# Nanobody substitutions at the interface with a Paenibacillus DUF7667 family protein

The target is a DUF7667 family protein from Paenibacillus.

Target sequence: MAIMIHPVQRRLAELTIKMLQGGLNLFEASEMMHCLRANADLVQKIDGYKEAAYAAQCNEQMDLVMHFSQKLDEMEAKCT

Starting nanobody, numbered sequentially rather than by an antibody scheme: EVQLVESGGGLVQAGGSLRLSCVASGIDIATNTNAWYRQPPGNERDWVATIFKDRAVYADSVKGRFTVSRDNAKNTLYLQMNSLEPEDTATYYCWDFDDDIWGQGTLVTVSS

This is the structural model for those sequences.
Amino acid sequence: MAIMIHPVQRRLAELTIKMLQGGLNLFEASEMMHCLRANADLVQKIDGYKEAAYAAQCNEQMDLVMHFSQKLDEMEAKCT
Amino acid sequence: EVQLVESGGGLVQAGGSLRLSCVASGIDIATNTNAWYRQPPGNERDWVATIFKDRAVYADSVKGRFTVSRDNAKNTLYLQMNSLEPEDTATYYCWDFDDDIWGQGTLVTVSS
Repeated sequence: MAIMIHPVQRRLAELTIKMLQGGLNLFEASEMMHCLRANADLVQKIDGYKEAAYAAQCNEQMDLVMHFSQKLDEMEAKCT
Repeated sequence: EVQLVESGGGLVQAGGSLRLSCVASGIDIATNTNAWYRQPPGNERDWVATIFKDRAVYADSVKGRFTVSRDNAKNTLYLQMNSLEPEDTATYYCWDFDDDIWGQGTLVTVSS
């Protein structure tokens, strides 16, 4: 199974390495703050769809299970 | 400018009812997936309910007591809370999955 990395995670890793090697300029620091916020939003969205899908499954609402699962698949498809 | 604004919070006695509103502006939430979350004092934010179209799913702790609904003409998400308990005390937030937008929150305090 291939390990998937979201573009936000990849950029955050790049900026973190730069920071540790010599610091970030003002533009890079601003970009890092943006990536931190984007990462928090991404995690919240993934967890939210999983919770909704689980609740839908418990209620046997299979159309909702498929819908929320499709949303999770779309987010995974953005990963490389 | 995109915003979600919650309202309707306040102090209510245990066993009481309260309806929260979340008004969206700058986006149309009609086809979006929306949710309510809550953050009890000093605790992490917990999922409450999610709605897509006319279908909703609920956390076990609120199932049967809370009802989420949406008025697309008013671009507004609602949370009807019945049989409130002190454990429901929290700041309630609405969330839009499609646009990654939180509201500012509305405080609900349930007294015993």

All structures here are computer models, and the effects on binding are predicted from them, not measured.

## CDR1 and the base of CDR3

The first mutant combines Thr33→Gly in the nanobody's CDR1 with Trp95→Tyr in CDR3. Thr33 only grazes target Tyr49, His67 and Phe68, while Trp95 lies against target Gln44 and Lys45. Predicted binding is much weaker than for the starting design, which remains the baseline. The mutant finds no reliable placement on the target. A smaller ring at 95 or a more flexible CDR1 could be responsible, but the two cannot be separated.

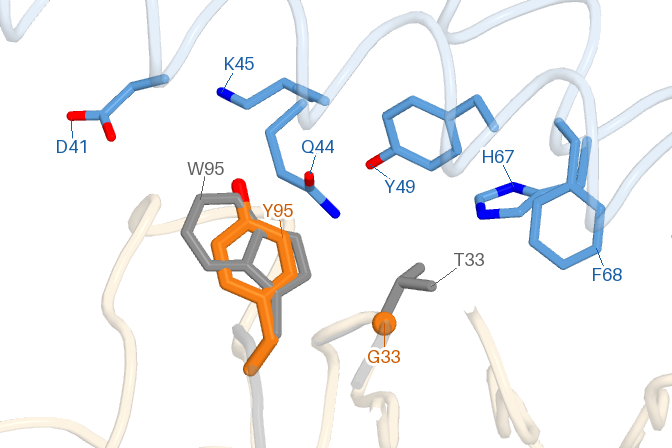
Thr33→Gly and Trp95→Tyr are overlaid on the starting pose near target Gln44, Lys45, Tyr49, His67 and Phe68, with old side chains gray, new ones orange and target residues blue. Only one of the repeated predictions is pictured each time, with dashes for its possible hydrogen bonds; the discussion ignores those that don't recur across predictions.

Asn34→Leu alters a CDR1 residue that has no consistent contact with the target. Predicted binding is essentially unchanged, and the baseline stands. Leucine makes no lasting contact either, and a new hydrogen bond from neighboring Thr33 to target His67 brings no evident benefit.

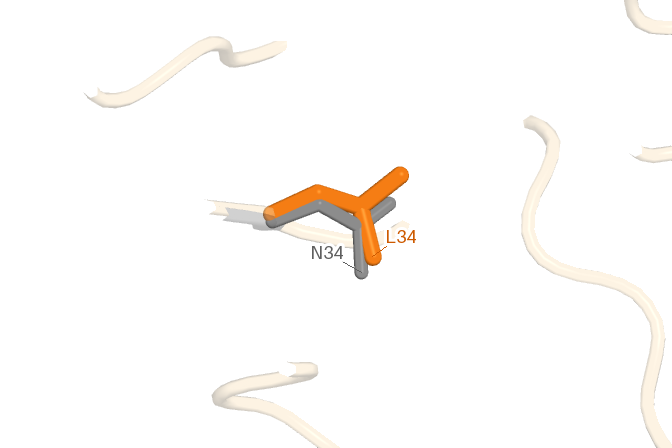
Asn34→Leu is shown with no target residue near enough to draw.

## CDR2 and the helical face

In CDR2, Arg55→Gln replaces a residue that forms a salt bridge with target Asp63 and rests against target Leu64. Predicted binding is stronger, and this mutant becomes the baseline. Gln55 keeps the Leu64 contact without the salt bridge. The backbone of nanobody Ala56 now hydrogen-bonds to target Gln61 and Thr33 settles against target Phe68, although nanobody Lys63 loses its hydrogen bond to target Asn59. An exposed salt bridge often contributes little, and the shorter, neutral side chain may let CDR2 sit better.

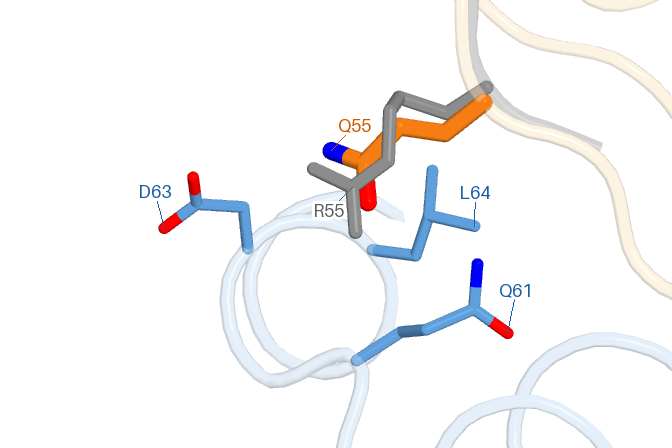
Arg55→Gln is shown beside target Gln61, Asp63 and Leu64.

Phe52→His changes the CDR2 ring that nestles among target Leu64, His67 and Phe68. The substitution leaves predicted binding about the same and is not retained. Histidine touches the same residues and adds a hydrogen bond to His67, which may just offset the loss of nonpolar surface.

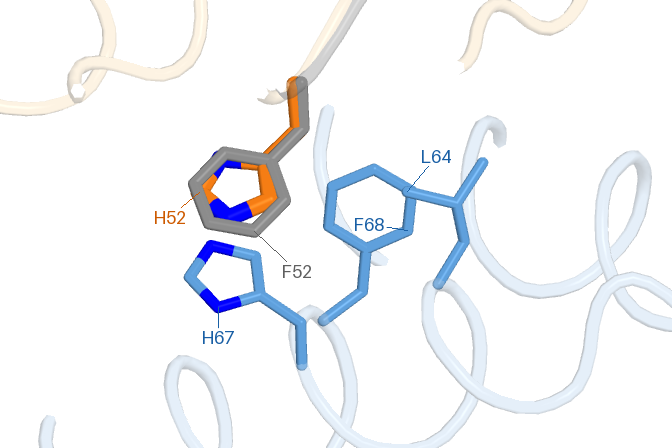
Phe52→His is shown with target Leu64, His67 and Phe68.

Further along CDR2, Val57→Asn replaces a side chain that covers target Ala52, Ala55 and Ala56. Predicted binding becomes far weaker, so valine stays. No dependable binding arrangement emerges. Alanine methyl groups offer an amide no hydrogen-bonding partners, so burying asparagine against them is probably costly.

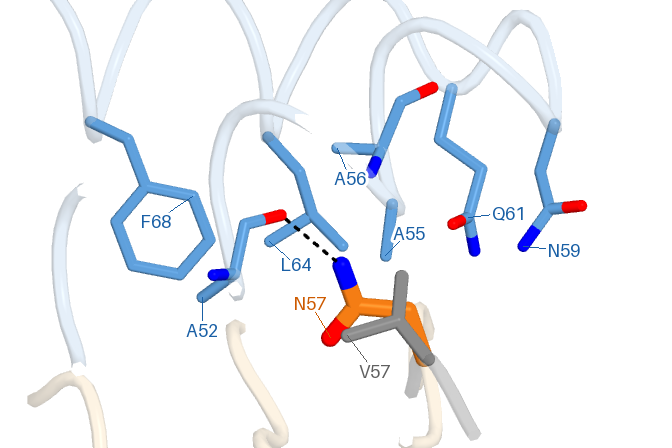
Val57→Asn is shown near target Ala52, Ala55, Ala56, Asn59, Gln61 and Leu64.

## Ring contacts and the CDR1 edge

Phe97→Tyr adds a hydroxyl to the CDR3 ring that lies over target Lys45, Gly48 and Tyr49, at a position whose backbone also hydrogen-bonds to Lys45. The mutant has weaker predicted binding and is set aside. Tyr97 keeps the Lys45 and Tyr49 interactions but leaves Gly48. Contacts shift elsewhere too: nanobody Tyr37 loses its hydrogen bond to target Gln44, while Thr33 gains one to target His67. Glycine lets a flat ring approach a helix closely, and the hydroxyl may spoil that fit.

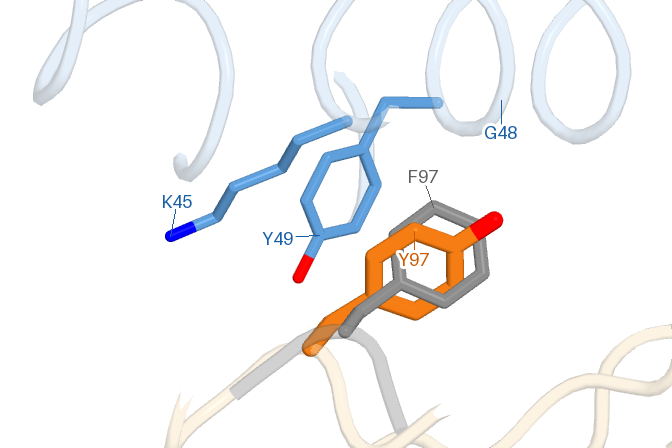
Phe97→Tyr is shown against target Lys45, Gly48 and Tyr49.

Val57→Tyr places an aromatic side chain where the nanobody's valine meets target Ala52, Ala55 and Ala56. Predicted binding is much weaker than for the baseline, which is kept. The model cannot place this mutant with confidence. Tyrosine is probably too bulky for the space, and together with asparagine it suggests that both size and polarity matter here.

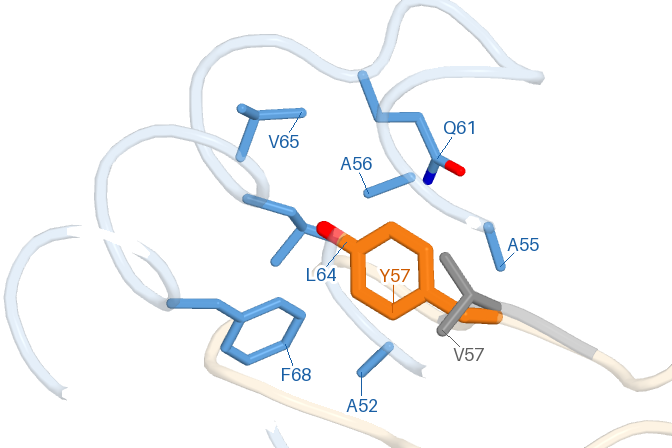
Val57→Tyr is overlaid on the baseline pose near target Ala52, Ala55, Ala56, Leu64 and Phe68.

Phe52→Tyr returns to the nanobody ring in contact with target Leu64, His67 and Phe68. There is no appreciable change in predicted binding, and phenylalanine remains. Tyrosine preserves these contacts, and nanobody Trp47 additionally reaches target Ala52. This site appears to tolerate rings of differing polarity.

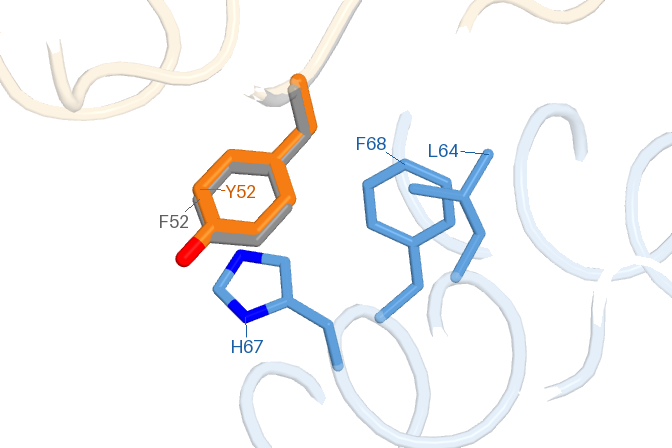
Phe52→Tyr is shown with target Leu64, His67 and Phe68.

Thr33→Asn alters the CDR1 residue that, in this baseline, leans on target Phe68. Predicted binding is weaker, and the substitution is dropped. Asn33 instead touches target Tyr49 and His67, hydrogen-bonding to the latter. Nanobody Phe52 loses contact with target Phe68, Thr50 leaves target Ala52, and Tyr37 moves its hydrogen bond to the backbone of target Gln44. The new polar contact apparently does not compensate for the disturbed packing.

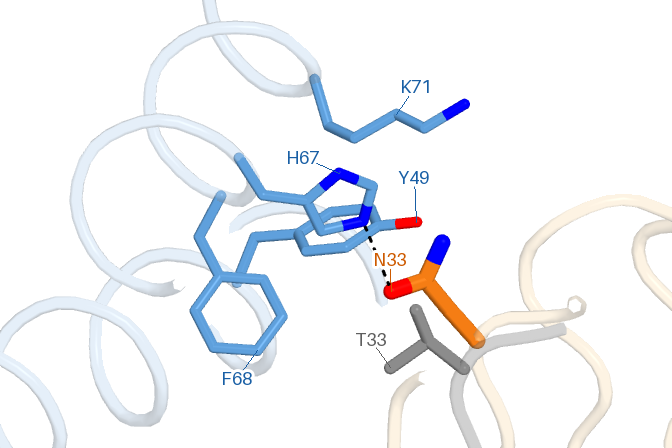
Thr33→Asn is shown among target Tyr49, His67, Phe68 and Lys71.

The next mutant pairs Thr33→Tyr with Phe97→Leu, replacing the nanobody residues that contact target Phe68 and the Lys45, Gly48 and Tyr49 patch, respectively. Far weaker predicted binding leaves the baseline in place. No convincing complex is modelled. Crowding at 33 and loss of the flat ring at 97 are both plausible causes, and neither is tested alone.

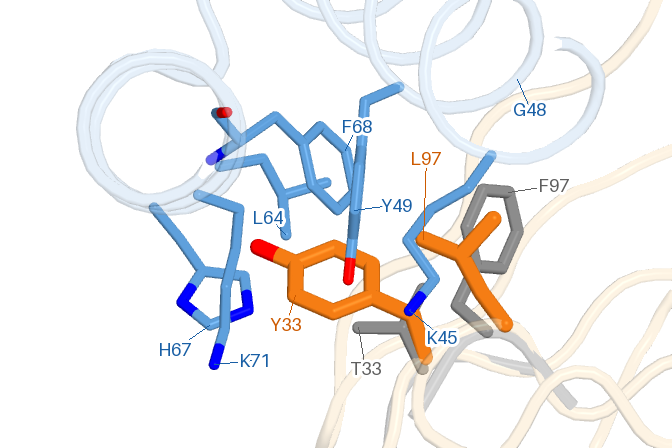
Thr33→Tyr and Phe97→Leu are overlaid on the baseline pose near target Lys45, Gly48, Tyr49, His67 and Phe68.

## CDR3 and the central CDR2 contacts

Asp100→Leu removes a CDR3 carboxylate that forms a salt bridge with target Lys45 but also sits against target Asp41. Predicted binding is stronger, and Leu100 joins Gln55 in the baseline. Leucine contacts both Asp41 and Lys45. It probably relieves repulsion between the aspartates while covering the hydrocarbon portion of the lysine. Elsewhere, nanobody Lys63 regains its hydrogen bond to target Asn59, Trp47 reaches target Ala52, and Thr33 moves from target Phe68 to Tyr49. The backbone hydrogen bond from Phe97 to target Lys45 is lost.

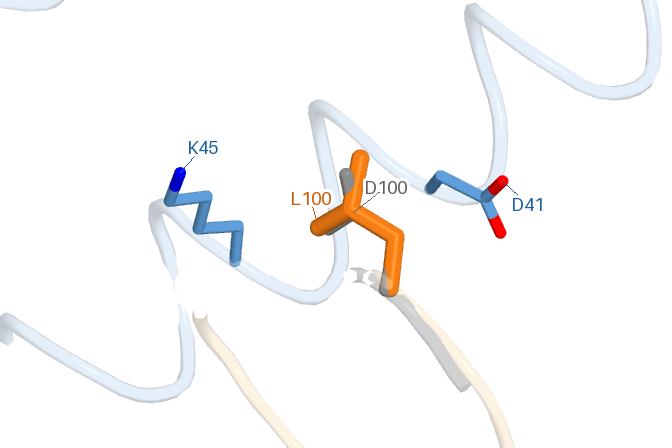
Asp100→Leu is shown beside target Asp41 and Lys45.

Phe52→His is now tested on this baseline, in which the nanobody's phenylalanine touches target Leu64 and His67. Again predicted binding is about level, and the substitution is not adopted. His52 contacts and hydrogen-bonds to His67 but no longer reaches Leu64, and Thr33 comes away from target Tyr49. The polar gain and the packing losses seem to cancel.

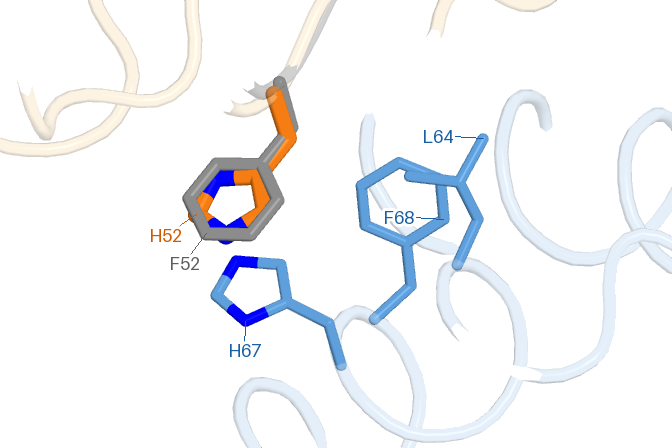
Phe52→His is shown in the Leu100 background with target Leu64, His67 and Phe68.

Thr50→Leu enlarges a CDR2 residue seated between target Ala52 and Phe68. The result is weaker predicted binding, so threonine is kept. Leu50 touches only Phe68, and nanobody Val57 also loses contact with target Ala52, although the Phe97 backbone hydrogen bond returns. The longer side chain may hold CDR2 away from the alanine patch.

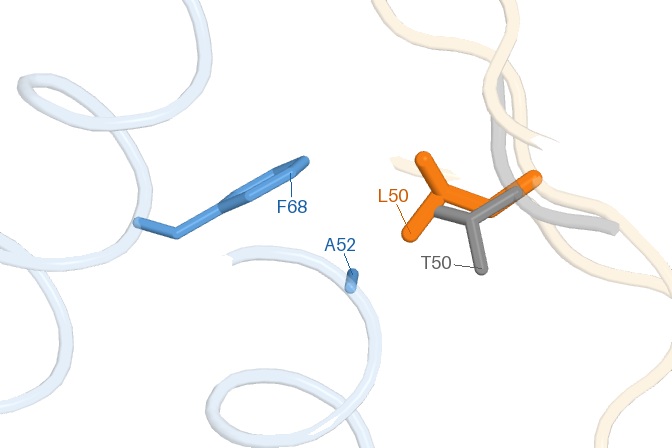
Thr50→Leu is shown with target Ala52 and Phe68.

Phe97→Val takes away the CDR3 ring spanning target Lys45, Gly48 and Tyr49. Predicted binding is much weaker, and the baseline is unchanged. Valine reaches Lys45 and Tyr49 but not Gly48, even as nanobody Asp98 gains a hydrogen bond to target Tyr49 and a salt bridge with target Lys71. Tyrosine at 97 also loses Gly48, which suggests that close coverage of this glycine matters more than the added polar contacts.

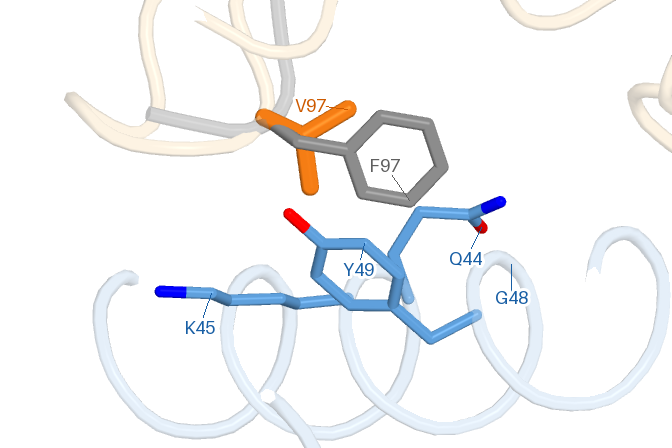
Phe97→Val is shown near target Gln44, Lys45, Gly48 and Tyr49.

Val57→Leu lengthens the nanobody side chain over target Ala52, Ala55 and Ala56 while keeping it nonpolar. This mutant is weaker in predicted binding and is not carried forward. Leu57 retains the alanine contacts and extends to target Leu64, and Gln55 gains a hydrogen bond to target Gln61. However, nanobody Trp47 and Thr50 both lose target Ala52. Leucine is tolerated better than asparagine or tyrosine, but its extra length probably displaces its neighbors.

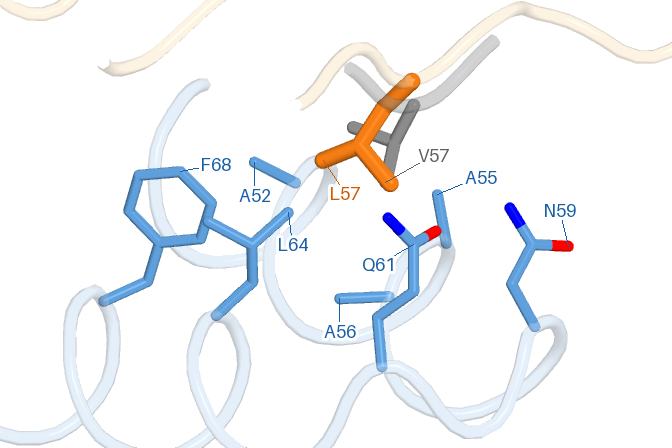
Val57→Leu is shown near target Ala52, Ala55, Ala56 and Leu64.

## CDR1 and the region around target His67

Thr33→Asp is combined with Phe52→His. In the baseline, Thr33 touches target Tyr49, and Phe52 touches target Leu64 and His67. Predicted binding is stronger, and both substitutions enter the baseline. Asp33 contacts and hydrogen-bonds to both Tyr49 and His67. His52 also hydrogen-bonds to His67 and fits against Leu64, His67 and Phe68. Nanobody Trp95 gains contact with target Lys45 and Asp98 forms a salt bridge with target Lys71, while Trp47 leaves target Ala52.

Because Phe52→His alone makes little difference on the same baseline, the gain appears to require Asp33, though it may depend on the pair. A carboxylate can accept hydrogen bonds from both tyrosine and histidine, and nearby target Lys71 may favor its charge. That could explain the contrast with neutral Asn33, which is tested only in an earlier background.

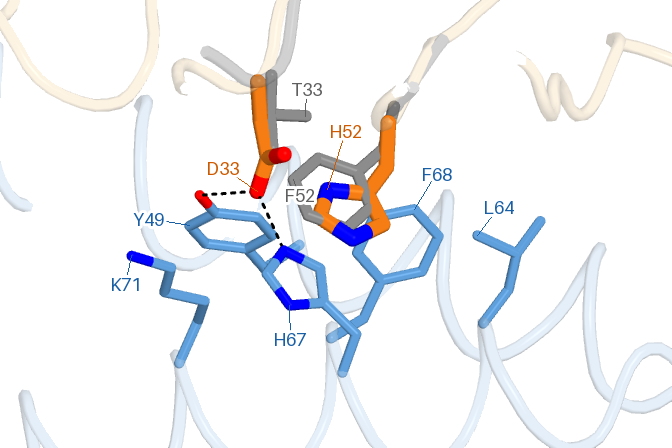
Thr33→Asp and Phe52→His are shown with target Tyr49, Leu64, His67, Phe68 and Lys71.

Asp28→Thr and Thr31→Gly together alter CDR1 residues that make no persistent target contact. Predicted binding stays about the same, and neither is retained. The new residues are also out of contact, consistent with this stretch lying outside the interface.

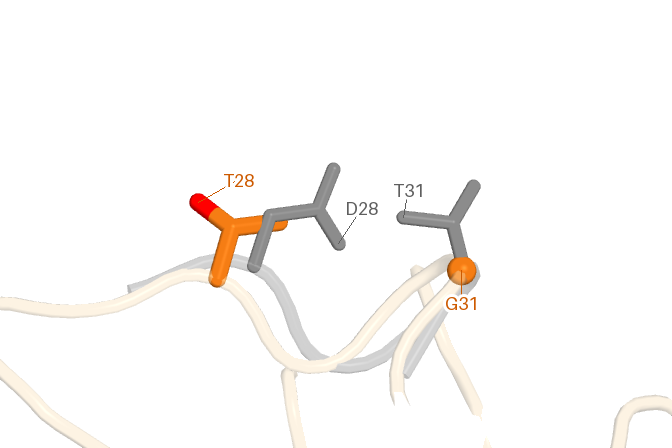
Asp28→Thr and Thr31→Gly are shown with no target residue in drawing range.

Asp28→Thr alone removes the same noncontacting CDR1 carboxylate. Predicted binding is again effectively unchanged, and the baseline holds. Thr28 does not engage the target, and the similar outcome with and without Gly31 suggests that neither substitution has much effect.

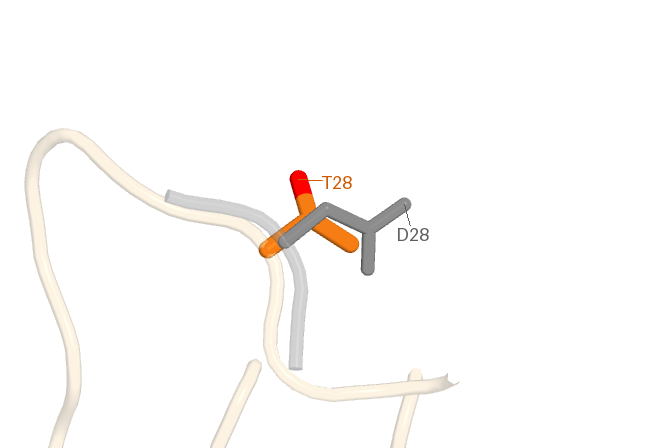
Asp28→Thr is shown alone, with no target residue close enough to include.

## The interface as a whole

The best design carries Thr33→Asp, Phe52→His, Arg55→Gln and Asp100→Leu. Its predicted binding is much stronger than that of the starting nanobody, and its modelled interface is of moderate confidence.

Final sequence: EVQLVESGGGLVQAGGSLRLSCVASGIDIATNDNAWYRQPPGNERDWVATIHKDQAVYADSVKGRFTVSRDNAKNTLYLQMNSLEPEDTATYYCWDFDDLIWGQGTLVTVSS

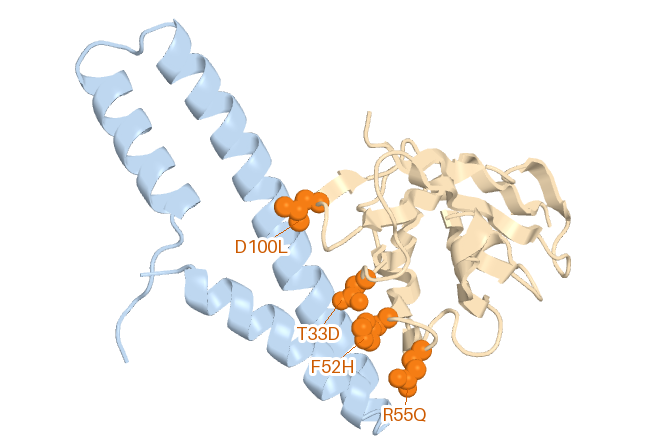
The final complex is shown with the target pale blue, the nanobody pale orange and the side chains that differ from the start as orange spheres.

The predictions favor a binder that fits closely against the target's small helical residues. That means phenylalanine at nanobody position 97 over target Gly48 and Tyr49, compact nonpolar valine at 57 over target Ala52, Ala55 and Ala56, and a small residue such as threonine at 50. Nanobody Tyr37, Trp47, Trp95 and Trp102 add contacts along target Gln44 to Ala55, although their individual contributions are untested.

Around this core, the predictions favor aspartate at 33 paired with histidine at 52 to engage target Tyr49 and His67, leucine at 100 beside target Asp41 and Lys45, and glutamine over arginine at 55. Nanobody positions 28, 31 and 34 appear to matter little. They disfavor polar or larger side chains at 57, extra bulk at 50, and replacements at 97 that uncover target Gly48. An added hydrogen bond or salt bridge is not expected to help when it comes at the expense of this close packing.